Mutating a minibinder against a MarR family regulator

A protein surface that mixes greasy and charged side chains poses a chemical problem: a binder must cover the nonpolar patches without leaving nearby charges stranded from water or a partner. Here that surface belongs to a DNA-binding MarR family transcriptional regulator from Actinomycetes, and the binder has 80 residues and three helices. All structures and binding outcomes below are computed, and none is measured.

Target sequence: MAAKNLAAGPALIRAATAVTEHYERISSGLGLTMQQARLLFILHRRPTNMLGLGSALRLTKSTMTGVVARMESAGLVERVPDAADRRNFVVTPTDHGIKVAAEFERQLRTEVRRMLQVLDASERETLGVLLTAVIAGQDG

Starting binder sequence: SSSDSSSSSRSFIIHIFIPFVFLDIVENPPEEGEPSVSNETLLRALRRLRRSFERQHGTGEAYAGIYEEFDELAERIRAR

Backbone model:
Amino acid sequence: MAAKNLAAGPALIRAATAVTEHYERISSGLGLTMQQARLLFILHRRPTNMLGLGSALRLTKSTMTGVVARMESAGLVERVPDAADRRNFVVTPTDHGIKVAAEFERQLRTEVRRMLQVLDASERETLGVLLTAVIAGQDG
Amino acid sequence: SSSDSSSSSRSFIIHIFIPFVFLDIVENPPEEGEPSVSNETLLRALRRLRRSFERQHGTGEAYAGIYEEFDELAERIRAR
């Protein structure tokens, strides 16, 4: 079976491409850029000030301000002055933003399940371990 | 260069995908009598992934919720 014997390098590239394409498709279907989806993923779990988001995403304040402004305009988030730092804002998802984030995560989880359905349970476990080893191997 | 935003986005996507794989593992474990990976091996993998995420994306408050999910997954693996 030629597909079972795909070399590991090409297989890894194809898998990474597929995962990225799913993320892109789900984001786009919800009206989100990939960066907006990333922010909602973060903010859904923890409202975060602008400085913290800029640091976490390694983006300039100017770029972060633009991304957040567009998300506000779309009704996904709101900015509240940070009581601890008057020159900063806490970015919080709106009720709509929470719903969009939850749907994004639901769809992503569904796609992961679909990708894995061709594997039996032990193969899924082995895949998790091996993918982690490859990714974390860059830790040195 | 490893500093462009496209590379960072792919790193983030890959780093959140693997926890969803672990969630599927926890929710759909091997049936009795089927081969399985030991809990110790799964836990070691999850710890490595968490450390890799911390190194790539930092330990700041923005990511605290994601690290809590790693801890929750670990607890569910310990309990199986």

Every mutation is in the binder, and target residues are identified as such. Each design is built on and compared with the current lead, initially the starting binder.

Provided phenylalanine 22 to serine, alanine 45 to valine, arginine 48 to tryptophan and tyrosine 63 to methionine are present, the predicted hold on the target loosens greatly. No reliable pose emerges, so only the old contacts offer clues. Phe22 covers target Gly128, while Ala45 and Arg48 lie against the same target helix, where extra bulk may fit poorly. Methionine also cannot reproduce Tyr63's hydrogen bonds to target Arg38 and the Ala56 backbone.

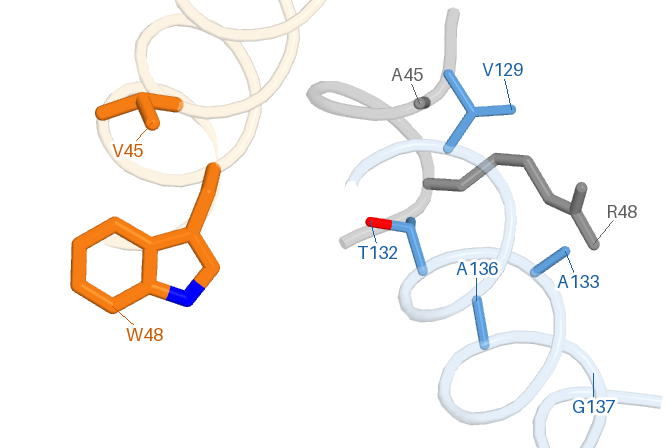
Arginine 48 to tryptophan and alanine 45 to valine, overlaid on the earlier pose near target Val129, Thr132 and Ala133, with old side chains gray, new ones orange and target residues blue. The close-ups each come from a single predicted structure, whose polar contacts are dashed; a bond that most other predictions lack is treated as absent in the text.

Per the model, combining phenylalanine 17 to tyrosine, isoleucine 25 to asparagine, valine 37 to asparagine and alanine 64 to glutamate probably impairs recognition severely. The binder cannot be placed with confidence. In the lead, Phe17 sits among target Val19, Val112 and Met115, an awkward home for a hydroxyl. Ile25 and Val37 both rest against target Glu125, and asparagine offers less nonpolar surface there.

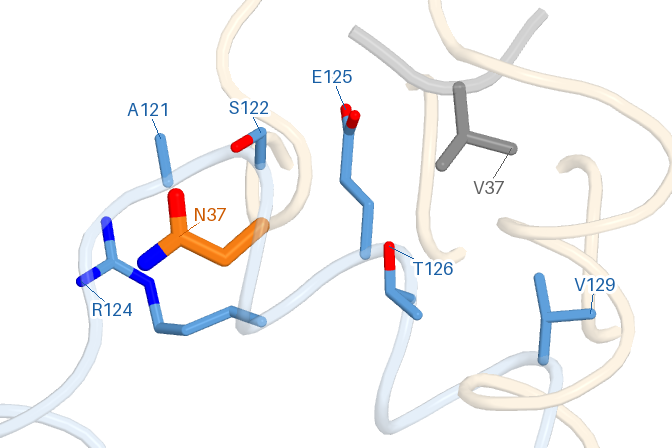
Valine 37 to asparagine, superimposed on the earlier pose near target Arg124, Glu125 and Thr126.

For isoleucine 14 to glutamate with glutamate 61 to aspartate, the computed call is much worse. Ile14 touches target Ala16 and Ile135, whereas Glu14 keeps only Ile135, placing a charge against hydrocarbon. The shorter Asp61 loses the salt bridge to target Arg46. Either change could contribute.

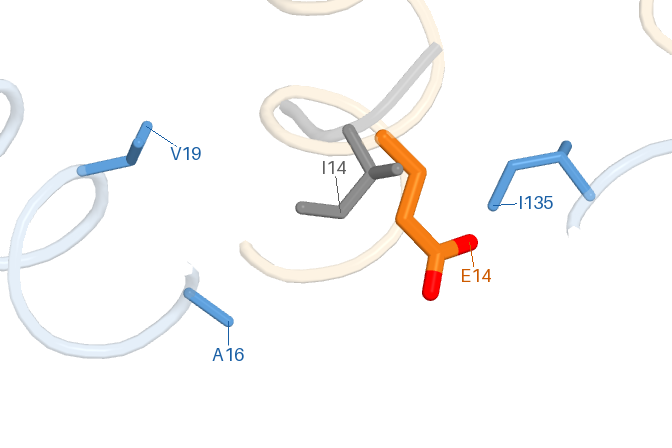
Isoleucine 14 to glutamate beside target Ala16, Val19 and Ile135.

Next come phenylalanine 22 to tyrosine, aspartate 24 to tyrosine, leucine 49 to glutamate and glutamate 68 to lysine, predicted to be a large regression from the current lead. The pose is uncertain, but Asp24 and Glu68 normally form salt bridges with target Arg124 and Arg46. Tyrosine removes one negative charge and lysine reverses the other, plausibly spoiling both pairings.

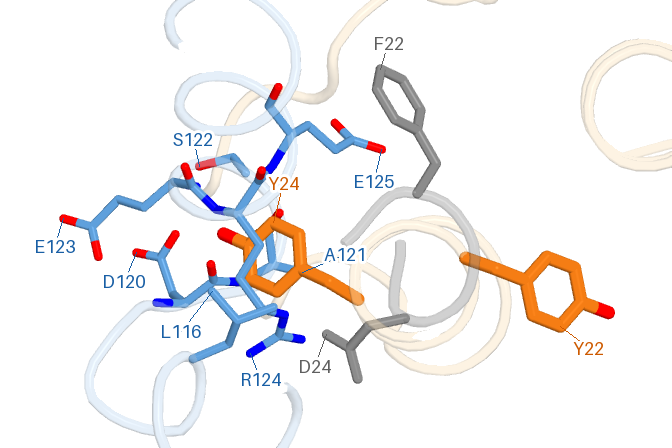
Phenylalanine 22 to tyrosine and aspartate 24 to tyrosine, overlaid on the earlier pose near target Leu116, Arg124 and Glu125.

With serine 9 to leucine, isoleucine 16 to methionine, glutamine 56 to glutamate and aspartate 71 to glutamate, the modelled hold tightens. Ser9 only grazes target Arg38, while Leu9 settles against it and Met34. Met16 keeps target Phe41 but gives up Tyr23, Glu56 retains a backbone hydrogen bond to target Arg58, and position 71 stays clear of the target. Leucine's added nonpolar contact is an appealing explanation, though it is not tested alone. This design becomes the current lead.

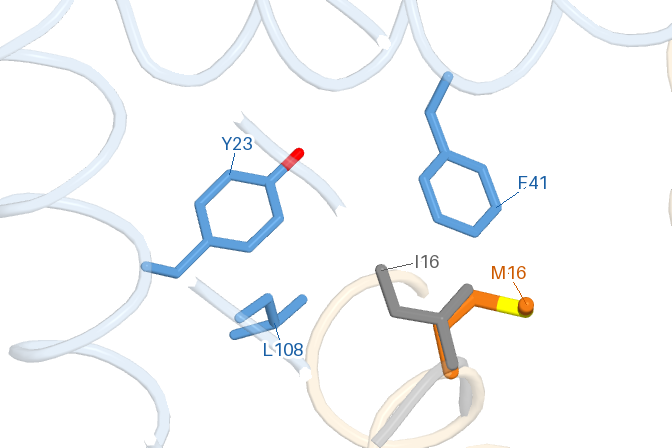
Isoleucine 16 to methionine among target Tyr23, Phe41 and Leu108.

According to the model, alanine 45 to serine with arginine 76 to alanine probably leaves recognition intact. Ser45 stays against target Val129 and trades alanine's nonpolar contact with target Thr132 for a hydrogen bond, so a small hydroxyl seems acceptable. Position 76 has no lasting target contact in either form. The lead is unchanged.

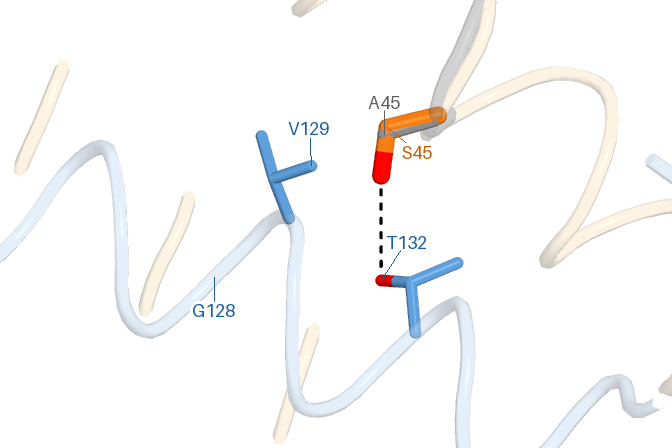
Alanine 45 to serine beside target Gly128, Val129 and Thr132.

The prediction for arginine 51 to glutamate with glycine 65 to serine is worse binding. Position 51 loses a faint contact with target Gly140. Ser65 gains a hydrogen bond to the backbone of target Ile42 and leans on target Arg45, while the binder's Ala62 leaves target Thr48. These contacts do not readily explain the decline, and they show that a new hydrogen bond guarantees nothing.

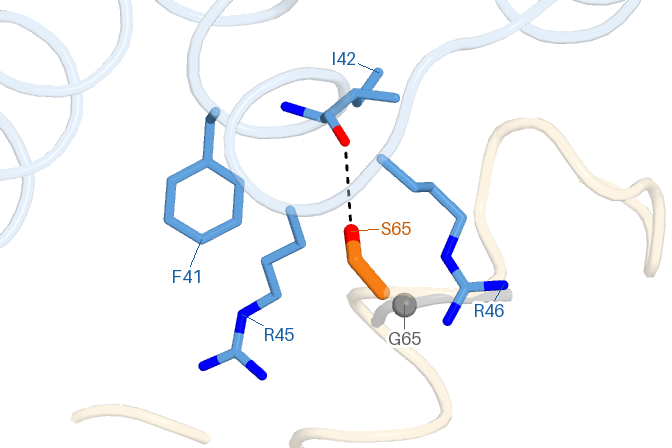
Glycine 65 to serine near target Ile42, Arg45 and Arg46.

Valine 21 to glutamate with isoleucine 25 to asparagine registers as a steep predicted regression. No dependable pose is found. Val21 ordinarily meets target Leu116, and Ile25 lies along target Arg124 and Glu125. Polar replacements on consecutive helical turns probably disrupt this nonpolar stripe, since burying them means stripping away their water.

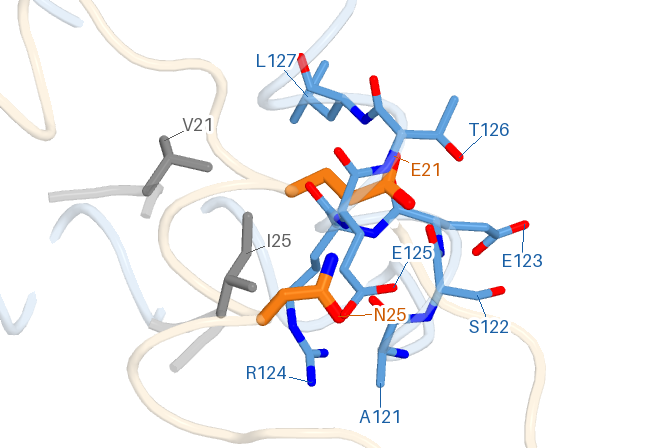
Valine 21 to glutamate and isoleucine 25 to asparagine, superimposed on the earlier pose near target Arg124 and Glu125.

Given phenylalanine 12 to leucine and arginine 55 to tryptophan, the hold is expected to loosen. Phe12 lies against target Arg38 and Phe41, but Leu12 meets target Thr20 and Tyr23 instead. Leu9 also changes partners, suggesting that the first helix shifts without the ring. Meanwhile, Trp55 loses arginine's hydrogen bond to the backbone of target Ala136.

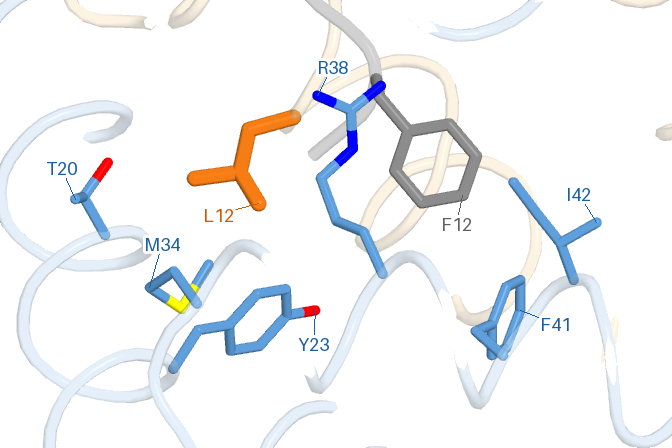
Phenylalanine 12 to leucine among target Thr20, Tyr23, Arg38 and Phe41.

In the model, phenylalanine 12 to arginine, proline 30 to threonine, arginine 48 to glutamate and glutamate 61 to isoleucine probably damage recognition badly. The placement is unreliable, but the chemistry suggests causes. Arg12 would bring a positive charge to target Arg38, Glu48 would replace a salt bridge to target Asp139 with like charges, and Ile61 cannot pair with target Arg46. Pro30's fit against target Ala121 and Glu125 is also at risk.

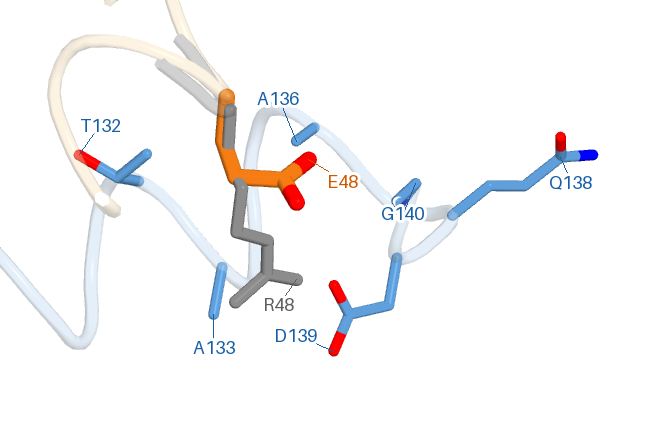
Arginine 48 to glutamate, overlaid on the earlier pose near target Ala133, Ala136 and Asp139.

Phenylalanine 12 to leucine with leucine 42 to arginine draws a computed call of far worse. The model settles on no clear pose. Leu42 rests against target Glu125, so arginine might seem a natural partner, yet the design fares worse than the earlier one containing Leu12. Leucine's nonpolar bulk may matter more at position 42 than an opposite charge.

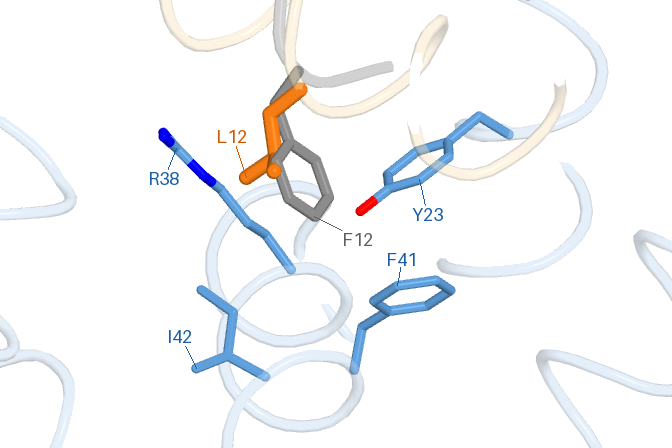
Phenylalanine 12 to leucine, superimposed on the earlier pose near target Tyr23, Arg38 and Phe41.

Proline 19 to phenylalanine with alanine 45 to serine is a predicted improvement on the current lead. Neither residue at position 19 holds a steady target contact, and Ser45 keeps target Val129 while releasing Thr132. Elsewhere, Leu9 reaches target Gln35, Arg48 reaches target Gly140 and Leu49 meets target Thr132. Removing proline restores a backbone NH and may steady the first helix. That inference fits the earlier neutral design containing Ser45, although Phe19 is never tested alone. Both mutations are carried forward.

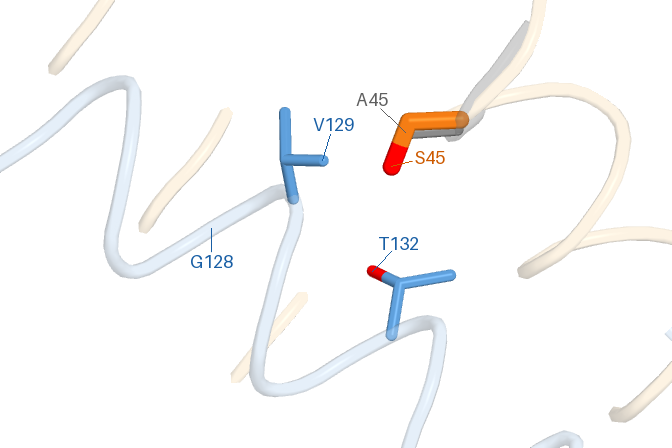
Alanine 45 to serine next to target Val129 and Thr132.

When phenylalanine 12 to tyrosine, phenylalanine 22 to alanine, isoleucine 25 to aspartate and histidine 57 to leucine are present, the predicted hold slackens sharply. The pose is unresolved. Tyr12 adds a hydroxyl near target Phe41, Ala22 removes the ring over target Gly128, and Asp25 would put an acid beside target Glu125. Leu57 also cannot make histidine's hydrogen bond to target Arg38.

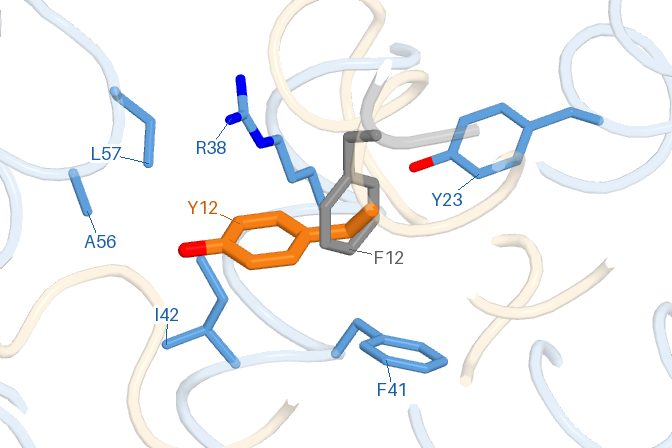
Phenylalanine 12 to tyrosine, overlaid on the earlier pose near target Arg38, Phe41 and Ile42.

Per the model, isoleucine 18 to glutamate, leucine 49 to isoleucine, serine 52 to threonine and glutamate 68 to leucine probably cripple recognition. No trustworthy complex results. Ile18's partners, target Leu131 and Ile135, offer nothing to a carboxylate, and Leu68 forfeits the salt bridge to target Arg46. The subtler changes at positions 49 and 52, facing target Thr132 and Ala136, cannot be judged separately.

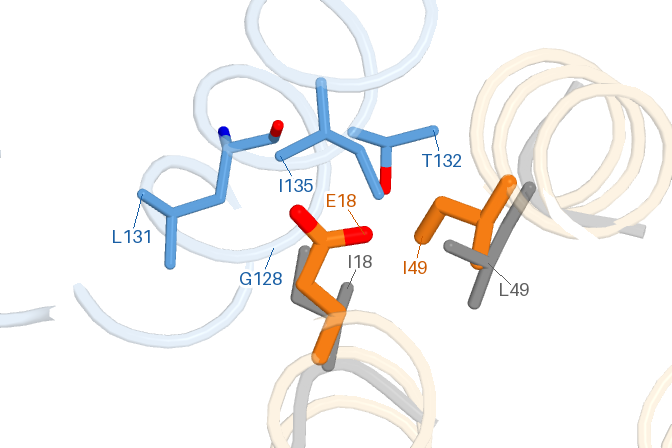
Isoleucine 18 to glutamate and leucine 49 to isoleucine, superimposed on the earlier pose near target Leu131, Thr132 and Ile135.

For phenylalanine 12 to tyrosine, isoleucine 25 to phenylalanine, serine 52 to alanine and glutamate 69 to tryptophan, the predicted verdict is much worse. All three new aromatic residues lack stable contacts, and Ala52 just brushes target Ala136. Phe12's contact with target Phe41 is gone, as is Glu69's salt bridge to target Arg45. The loss of contact at position 25 suggests that shape matters there as well as greasiness.

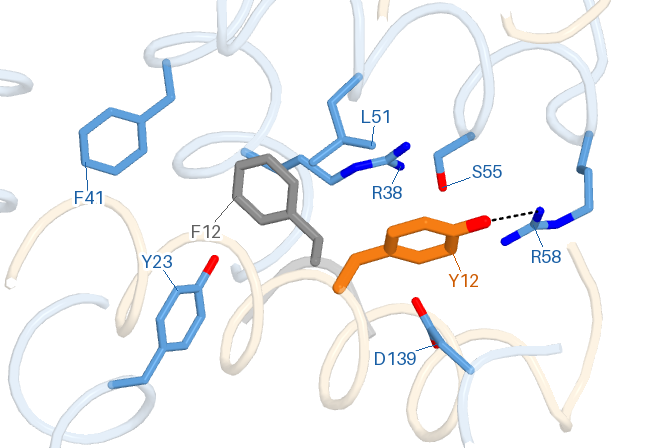
Phenylalanine 12 to tyrosine with target Tyr23, Arg38 and Phe41.

Serine 8 to tryptophan with isoleucine 14 to methionine brings essentially no predicted change from the current lead. Trp8 exchanges a hydrogen bond to target Arg38 for contact with target Arg58. Met14 keeps target Ala16 and swaps Ile135 for Val19. Unlike the earlier glutamate, methionine keeps this position nonpolar, which may explain the tolerance. Neither mutation is retained.

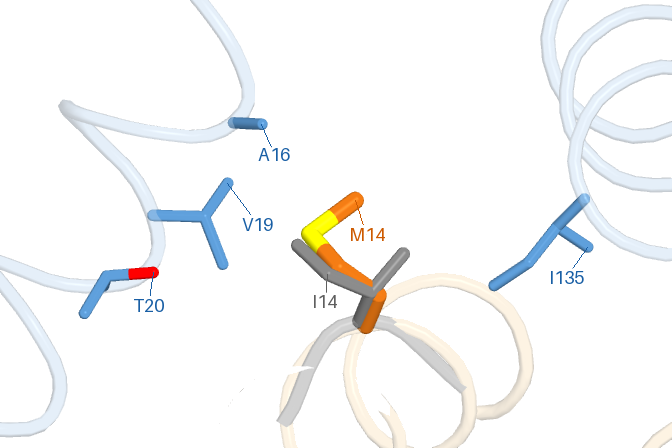
Isoleucine 14 to methionine near target Ala16, Val19 and Ile135.

With asparagine 28 to arginine, threonine 41 to serine, serine 45 to alanine and arginine 48 to asparagine, the modelled hold stays about the same. Asn48 surrenders most of arginine's contact with the target's final helix, and Ser41 draws back from target Val129. Gains may offset this: Ala45 recovers target Thr132, and Arg28 reaches target Arg113 and Arg124 despite their like charge. The lead stands.

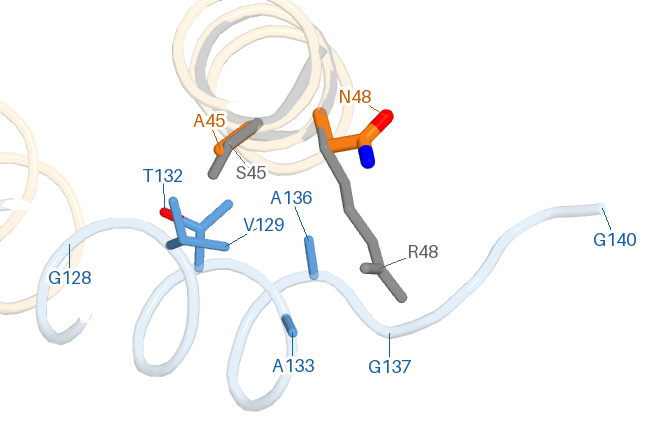
Arginine 48 to asparagine and serine 45 to alanine near target Val129, Thr132 and Ala136.

By the model's account, serine 36 to aspartate with arginine 48 to tyrosine probably impairs recognition. Ser36 only skims target Glu125, and Asp36 brings a like charge close to it. Tyr48 loses arginine's hydrogen bond to the backbone of target Gly137 and merely grazes target Thr132 and Ala136. Because Asn48 sheds similar contacts in a neutral design, repulsion at position 36 is a plausible suspect, though unproven.

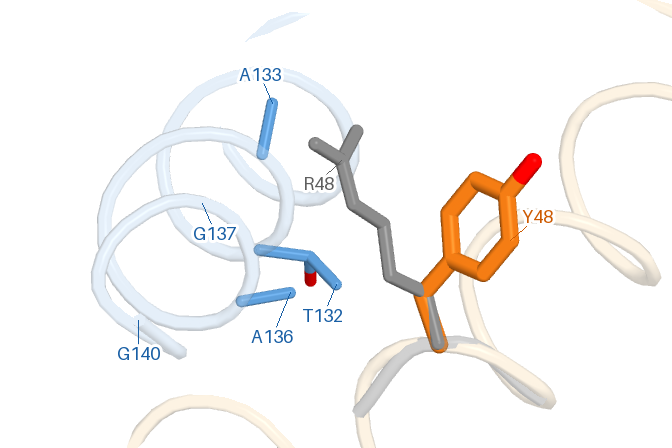
Arginine 48 to tyrosine near target Thr132, Ala136 and Gly137.

The best design overall is the one that introduces Phe19 and Ser45 while inheriting Leu9, Met16, Glu56 and Glu71. It is predicted to bind far better than the starting binder, with a confidently modelled interface.

Final binder sequence: SSSDSSSSLRSFIIHMFIFFVFLDIVENPPEEGEPSVSNETLLRSLRRLRRSFEREHGTGEAYAGIYEEFEELAERIRAR

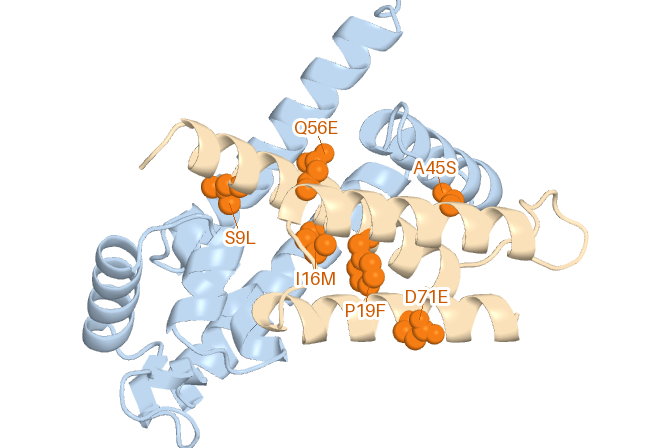
The final complex, with the target pale blue, the binder pale orange and side chains that differ from the start as orange spheres.

For this target, the predictions favor a first helix with a continuous nonpolar face. That means phenylalanine at 12 against target Arg38 and Phe41, Phe17 and Phe20 around target Val112, Phe22 over target Gly128, and aliphatic side chains at 14, 18, 21 and 25. Leu9 near target Met34 and a residue other than proline at 19 both accompany predicted gains. On the second helix, small alanine or serine suits position 45 against target Val129, while Arg48 makes broad contact but appears replaceable in some settings.

Around this core, the favored designs keep Asp24, Glu27, Glu68 and Glu69 opposite target Arg124, Arg109, Arg46 and Arg45, respectively, and Tyr63 hydrogen-bonded to target Arg38. The predictions argue against charges in the nonpolar face, new acids near target Glu125, replacing Phe12 or Ile25, and removing the acids that pair with target arginines. Since every design changes several residues together, these preferences remain inferences about individual positions.